# A nanobody against a Lokiarchaeota gelsolin-like domain

The target is a gelsolin-like domain-containing protein from a Candidatus Lokiarchaeota archaeon. The site combines a short helix with neighbouring loops and a little strand, mixing hydrophobic and acidic side chains.

Target sequence: MTNEHQIIENEKKENILVFQLNAILEKFDEIDMTKSTLFSELLYHDLVLFFVDPKHKAVWIWKGRGATTRMKFLAAQLAPTIRDRYGIDYTIISVDDGEEPLDFKKCAGLA

Starting binder, a 124-residue nanobody: QVQLVESGGGLVQAGDSLRLACAASGITISRYAMGWFRQAPGKEREYIARIIVIVNLTYYADSVKGRYTISRDNAKNTAYLQMNSLKPEDTANYYCAARRGSKGGYDEDDFQYWGQGTQVTVSS

Here is the predicted structure of the unmutated complex.
Amino acid sequence: MTNEHQIIENEKKENILVFQLNAILEKFDEIDMTKSTLFSELLYHDLVLFFVDPKHKAVWIWKGRGATTRMKFLAAQLAPTIRDRYGIDYTIISVDDGEEPLDFKKCAGLA
Amino acid sequence: QVQLVESGGGLVQAGDSLRLACAASGITISRYAMGWFRQAPGKEREYIARIIVIVNLTYYADSVKGRYTISRDNAKNTAYLQMNSLKPEDTANYYCAARRGSKGGYDEDDFQYWGQGTQVTVSS
């Protein structure tokens, strides 16, 4: 195990991308994490977020408890576009606010 | 120590506009949701607007939608409430509040920091 291998592993852990659903414009926008401190601080109840998670090979759709039916529908429509662009072999997984699985909690810094 | 200081209240005529400011110290508002509440005499405090600063999303109560605009200036660490087409029923003490984190809702109890309030009085 070389220092180069360890650096690559660390960079993979730091390559989580987060997008927010923009329901008005029916698109997704990347959240600039350099202005945010923690992924867990993004989990506002009125948002739908997409986490592109290389460690778990997943595109997580985190659905805040305040998300409307229209927002949830749009997220389901847009998630394949995110997967195809950022993680073609990744699994799309829906996550409800308050019912987060352990692997998502690790991704979002909740566990 | 955290302080939120409201300013910009006053006595105005129906139909007028006012801009309230909420200057924050001890927190960086870009990491917070900033909210505005109001309380008319003898009534419960009413949640009226919020901005989730990190994602630049705004929300308004139906009673003020279309007339009020919440905004912020991160460089000045200040949130604003632009109030247009004011009505006598908008007369209230207006409070700025701040919260961090995603747990809970946007009820009074979910906000960690509060300003002292600024009075807005709208005469007919």

Numbering runs sequentially along each chain, without an antibody scheme. All structures and outcomes here are computed predictions rather than experimental measurements.

At the start, the binder's CDR2 supplies a hydrophobic surface: Ile52, Ile54, Val55 and Leu57 together cover target Gln20, Ile31, Leu42, Tyr44 and Leu47. Binder Arg50, Tyr59 and Tyr106 converge on target Asp46, while binder Arg100 pairs with target Glu41. Each round mutates the incumbent, the best design so far, and is compared with it.

## CDR3 and CDR1 along the helix

Round 1 tries Gly101→Asp in CDR3, and with it the binder is predicted to bind less avidly. The glycine only grazes target Tyr44, and the aspartate variant has no reliable pose to inspect. A carboxylate could be unwelcome on this acidic surface, but that is an inference. Gly101 stays.

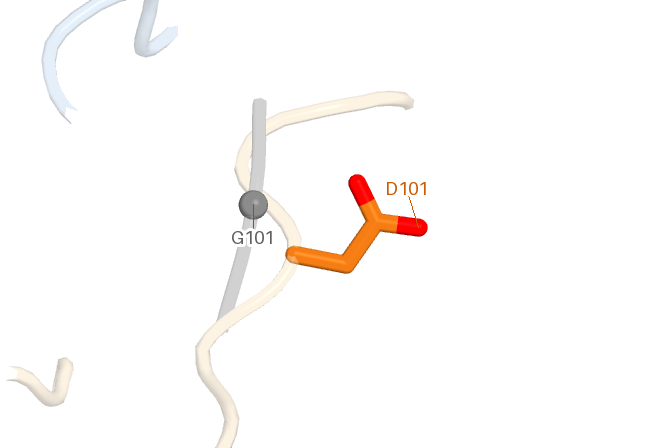
Gly101→Asp, with no target residue near enough to draw; close-ups show old side chains in gray, new ones in orange and target residues in blue. Each close-up shows one of several predicted models, with close polar atoms joined by dashes; a bond that most other predictions lack is treated as absent in the text.

Round 2 combines Ser30→Arg in CDR1 with Ser102→Arg in CDR3, which according to the structural model increases binding. Ser30 had no lasting contact, whereas Arg30 forms a salt bridge with target Asp32 and hydrogen-bonds to its backbone. Arg102 gives up the serine's hydrogen bond to the backbone of target Leu43, but still lies against that residue and reaches target Asp97 and Glu100. Binder Arg31 also picks up target Glu41. Long cationic side chains plausibly suit these carboxylates, though the credit is shared. Both are kept.

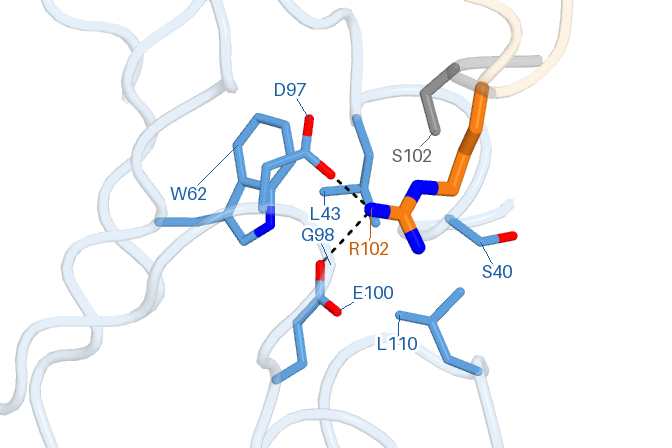
Ser102→Arg among target Ser40, Leu43, Asp97 and Glu100.

Round 3 makes Gly101→Ala, and predicted recognition of the target improves over the incumbent. The new methyl group rests on target Tyr44, where glycine made no persistent contact. It probably fills a small gap without adding charge, and may also steady the loop. Ala101 is carried forward.

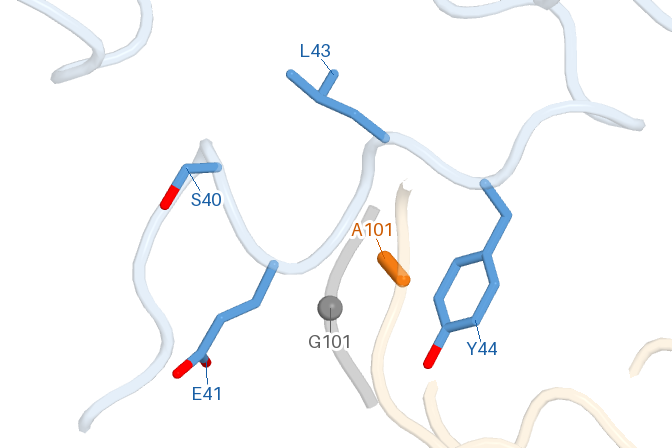
Gly101→Ala beside target Ser40, Glu41, Leu43 and Tyr44.

## Around target Tyr44

Round 4 pairs Tyr32→Lys in CDR1 with Ala101→Thr, and the predicted affinity trails the incumbent's by a wide margin. Beforehand, Tyr32 brushes target Tyr44 and Ala101 sits against it; afterwards there is no trustworthy pose. Threonine's branch might crowd the alanine's space, but this round alone cannot separate the mutations. Neither is kept.

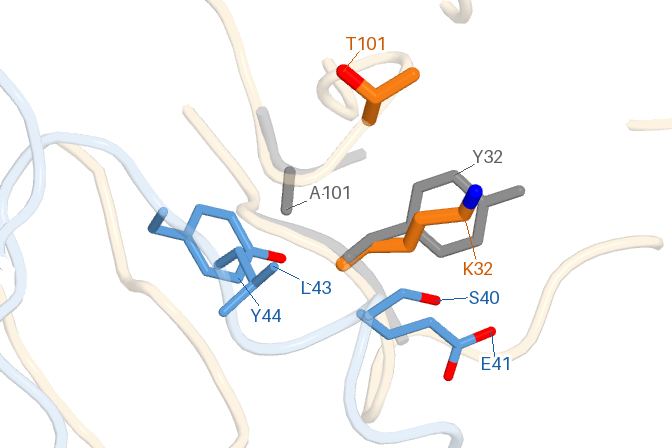
Ala101→Thr and Tyr32→Lys, laid onto the earlier pose, near target Glu41, Leu43 and Tyr44.

Round 5 introduces Tyr32→Asp and Ile54→Val, and the computed binding is judged far worse. Ile54, in CDR2, had nestled against target Ile31, Thr37 and Leu42, with Tyr32 at the fringe of target Tyr44. The variant cannot be placed with confidence. Valine could underfill the hydrophobic patch, or aspartate could be repelled by the acidic site. The incumbent stands.

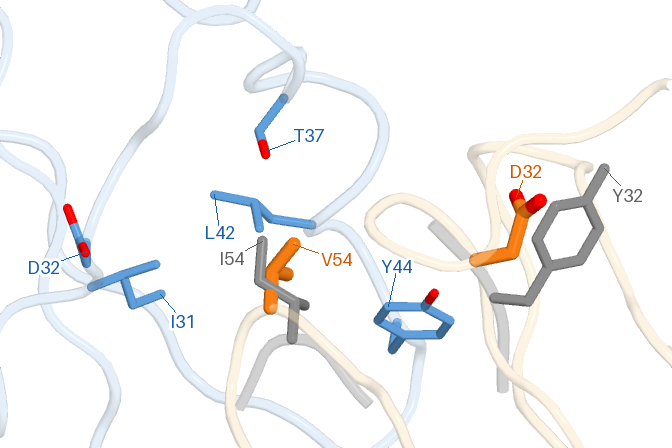
Ile54→Val and Tyr32→Asp with target Ile31, Asp32, Thr37, Leu42 and Tyr44.

Round 6 tests Ile52→Met with Ile54→Leu, a pair predicted to hinder binding severely. Ile52 had covered target Tyr44 and Leu47, next to the patch held by Ile54, and again no dependable pose emerges. Both replacements remain hydrophobic, so shape seems to matter at one or both positions. The β-branched isoleucines stay.

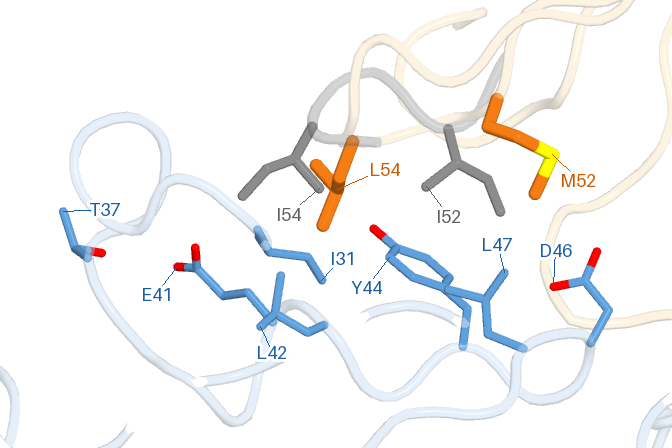
Ile54→Leu and Ile52→Met facing target Ile31, Leu42, Tyr44 and Leu47.

Round 7 takes Tyr32→Lys alone, and the binder is expected to bind more avidly. Lysine skims target Tyr44 just as tyrosine did. Elsewhere, binder Ala101 gains contact with target Glu41 while binder Arg100 loses its salt bridge to it. These contacts do not clearly explain the gain, although added positive charge may help. Lys32 joins the incumbent, and Thr101 becomes the likely culprit in round 4.

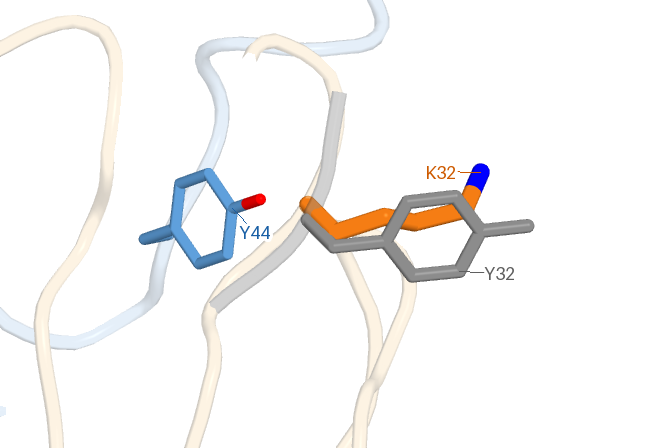
Tyr32→Lys next to target Tyr44.

## The edge of CDR2 and the flanks of CDR3

Round 8 combines Leu57→Thr in CDR2 with Arg99→Leu in CDR3, and the modelled binding decreases sharply. Leu57 lightly touched target Gln20 and Leu47, whereas threonine hydrogen-bonds to Gln20. Leu99 settles against target Tyr44, which arginine only grazed. Despite these and other new contacts, binder Arg30 loses its hydrogen bond to the backbone of target Asp32, and binder Ala101 and Tyr106 come away from target Glu41 and His45, respectively. Local gains may be costing the wider fit. The pair is dropped.

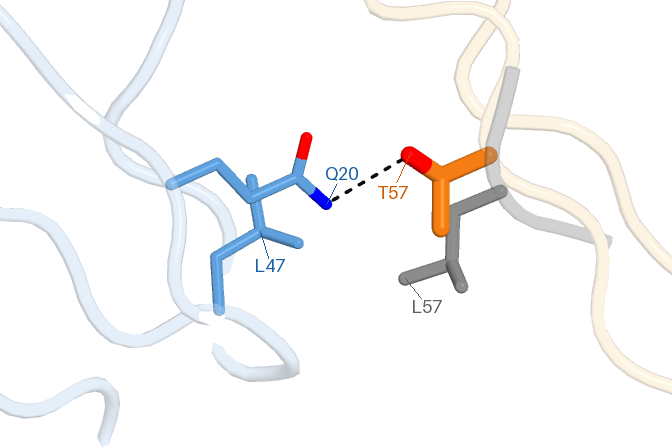
Leu57→Thr near target Gln20 and Leu47.

Round 9 pairs Leu57→Thr with Gly105→Asp in CDR3, and predicted recognition is much poorer than the incumbent's. Gly105 had been just within reach of target His45, and the variant gives no convincing pose. Thr57 is common to this round and the previous one, which casts suspicion on it without isolating it. The incumbent is unchanged.

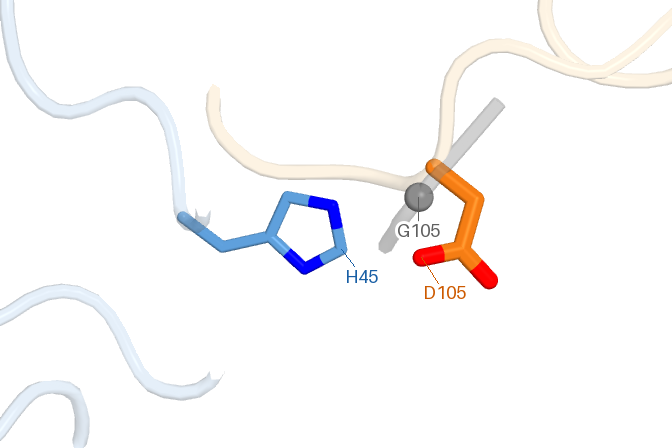
Gly105→Asp near target His45.

Round 10 brings together Lys32→Tyr, Arg99→Leu and Gly105→Asp, and the predicted affinity exceeds the incumbent's. Asp105 forms a salt bridge with target Arg65, a basic residue at this largely acidic site. Binder positions 32 and 99 make only glancing contact with target Tyr44, before and after. Hydrogen bonds from binder Arg30 to target Thr37, and between the backbones of binder Arg102 and target Leu43, disappear.

The new salt bridge is an attractive explanation, though not an isolated one. All three mutations are kept, restoring Tyr32. Since Leu99 and Asp105 are accommodated here, Thr57 looks more responsible for rounds 8 and 9, perhaps because it puts a polar group beside target Leu47.

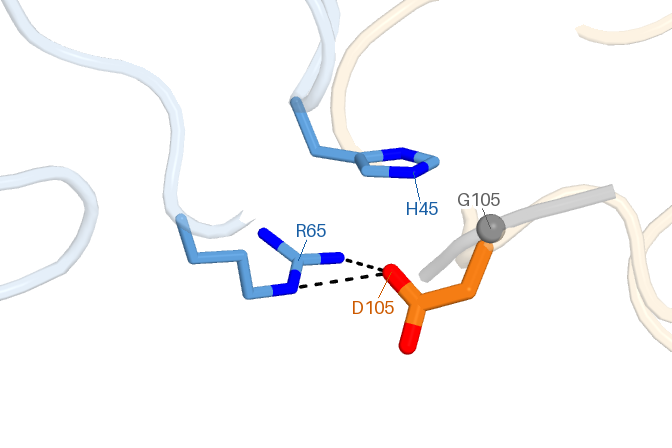
Gly105→Asp with target His45 and Arg65.

Round 11 makes Arg30→Tyr, Leu57→Phe and Ala101→Glu, and the modelled binding comes out far worse. Tyr30 leans on target Lys35 instead of bonding to the backbone of target Asp32, and Phe57 spreads over target Asp46 and Leu47. Where alanine fitted against target Glu41, Leu43 and Tyr44, glutamate scarcely reaches Tyr44. Binder Ala33 also loses its backbone hydrogen bond to target Tyr44, and binder Ile54 leaves target Ile31. Blame cannot be assigned, but the result fits a preference for something small and neutral at 101. None is retained.

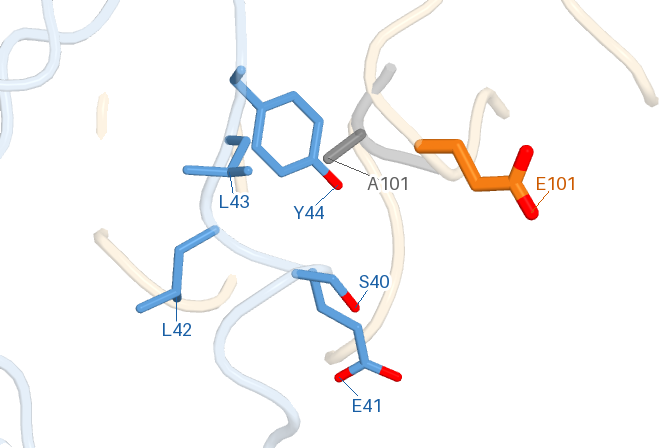
Ala101→Glu beside target Glu41, Leu42, Leu43 and Tyr44.

## Target Asp46 and the Asp97–Glu100 patch

Round 12 tries Tyr106→Phe in CDR3, which is expected to hinder binding. The ring still lies against target His45 and Asp46, but without the hydroxyl it cannot hydrogen-bond to Asp46. This clean comparison suggests that the bond itself contributes. Tyr106 stays.

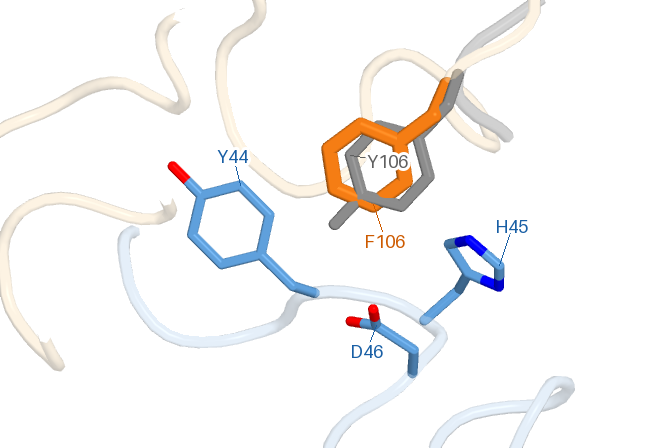
Tyr106→Phe against target Tyr44, His45 and Asp46.

Round 13 combines Arg31→Thr, Arg102→Asp and Tyr106→Arg, and the binder is predicted to bind far less avidly. Thr31 touches target Glu41 and makes a backbone hydrogen bond to target Tyr44, but lacks the arginine's salt bridge to Glu41 and its bond to the backbone of target Ser36. Asp102 rests on target Ser40, abandoning target Leu43, Asp97 and Glu100. Arg106 leaves target His45 and Asp46 and merely brushes Leu43. Losing so many polar partners probably outweighs the new contacts, and the variant is discarded.

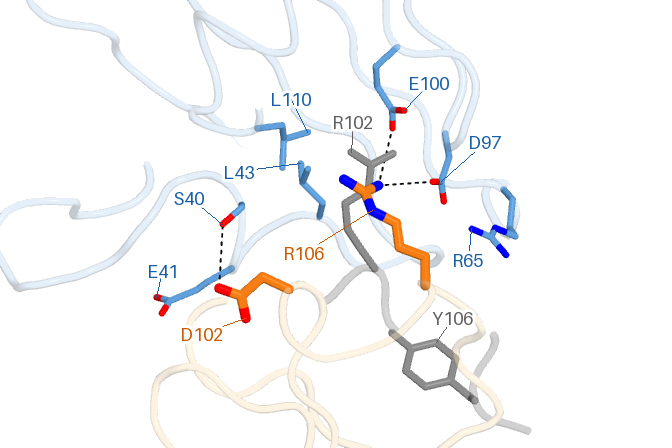
Tyr106→Arg and Arg102→Asp, with the old binder laid onto the new pose, near target Ser40, Leu43, Asp97 and Glu100.

Round 14 isolates Tyr106→Arg, and the model predicts a large decrease in binding. Arginine might in principle pair with target Asp46, yet it finds no stable contact. Binder Asp105 gains a salt bridge to target Lys105, but binder Ile54 loses target Ile31 and Leu42, and binder Arg30 loses its bond to the backbone of target Asp32. Taken with round 12, this suggests the position needs both ring and hydroxyl. Tyrosine is retained.

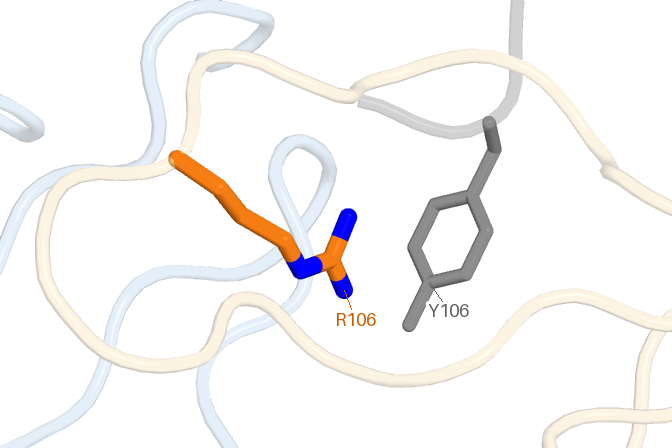
Tyr106→Arg, with the old binder laid onto the new pose and no target residue near enough to draw.

Round 15 makes Arg102→Gly, and predicted recognition is poorer than the incumbent's. The salt bridges to target Asp97 and Glu100 vanish, leaving faint contact with target Leu43 and His45, and binder Tyr106 slips off His45. This supports a contribution from Arg102 itself in round 2, although glycine may also loosen the loop. The arginine remains.

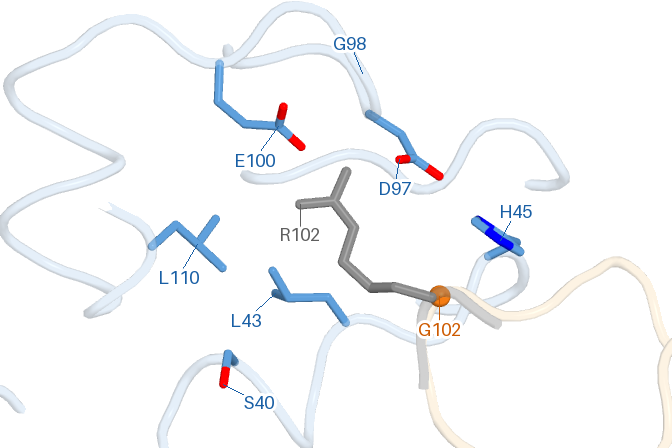
Arg102→Gly with target Leu43, His45, Asp97 and Glu100.

Round 16 tests Arg50→Gly in CDR2, and the predicted affinity falls far short of the incumbent's. The salt bridge to target Asp46 is gone and the pose shifts. Binder Ala33 loses both its packing and its backbone hydrogen bond with target Tyr44, while binder Val55 moves onto that tyrosine. Arg50 appears to hold the interface in register, and it is kept.

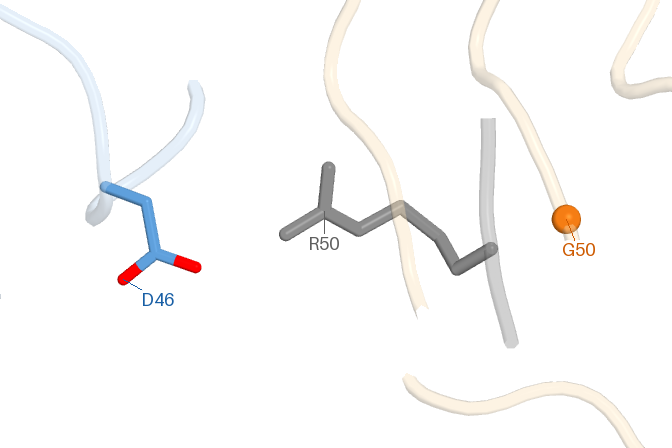
Arg50→Gly opposite target Asp46.

## The assembled interface

The best design overall comes from round 10. It differs from the start by Ser30→Arg, Arg99→Leu, Gly101→Ala, Ser102→Arg and Gly105→Asp, and is predicted to bind far better, with a confidently modelled interface.

Final sequence: QVQLVESGGGLVQAGDSLRLACAASGITIRRYAMGWFRQAPGKEREYIARIIVIVNLTYYADSVKGRYTISRDNAKNTAYLQMNSLKPEDTANYYCAALRARKGDYDEDDFQYWGQGTQVTVSS

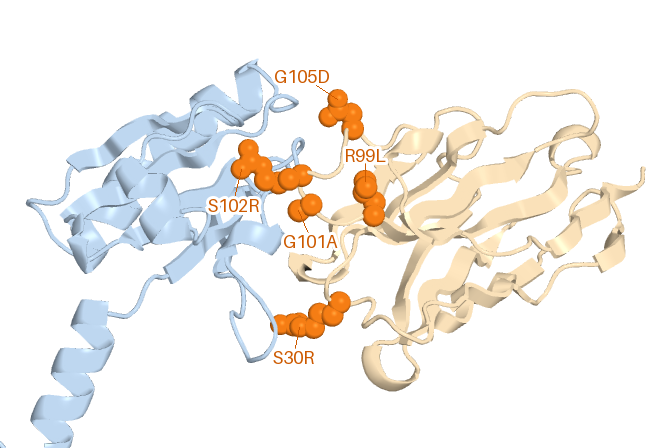
The whole final complex, with the target in pale blue, the binder in pale orange and side chains that differ from the start as orange spheres.

The predictions favor a binder that surrounds a close hydrophobic fit with well-placed charges. Target Asp46 wants a salt bridge from binder Arg50, and the ring and hydroxyl of binder Tyr106. Around target Tyr44, alanine suits binder position 101, and binder Ala33 supplies packing and a backbone hydrogen bond. Binder Ile52, Ile54 and Val55 cover the hydrophobic surface of target Ile31, Leu42, Tyr44 and Leu47.

Around that core, the models favor arginine at binder position 102 for target Asp97 and Glu100. Binder Arg30 bonds to the backbone of target Asp32, and binder Arg31 and Arg100 pair with target Glu41, though their separate contributions are untested. An acid appears useful at binder position 105, where it meets target Arg65.

The predictions argue against removing binder Arg50 or Arg102, replacing Tyr106, or putting an acid at 101. On less direct evidence, they also disfavor threonine at 57 or 101 and reshaping the CDR2 isoleucines. Positive charge seems to need the right geometry here: even beside target Asp46, arginine is a poor substitute for the binder's tyrosine.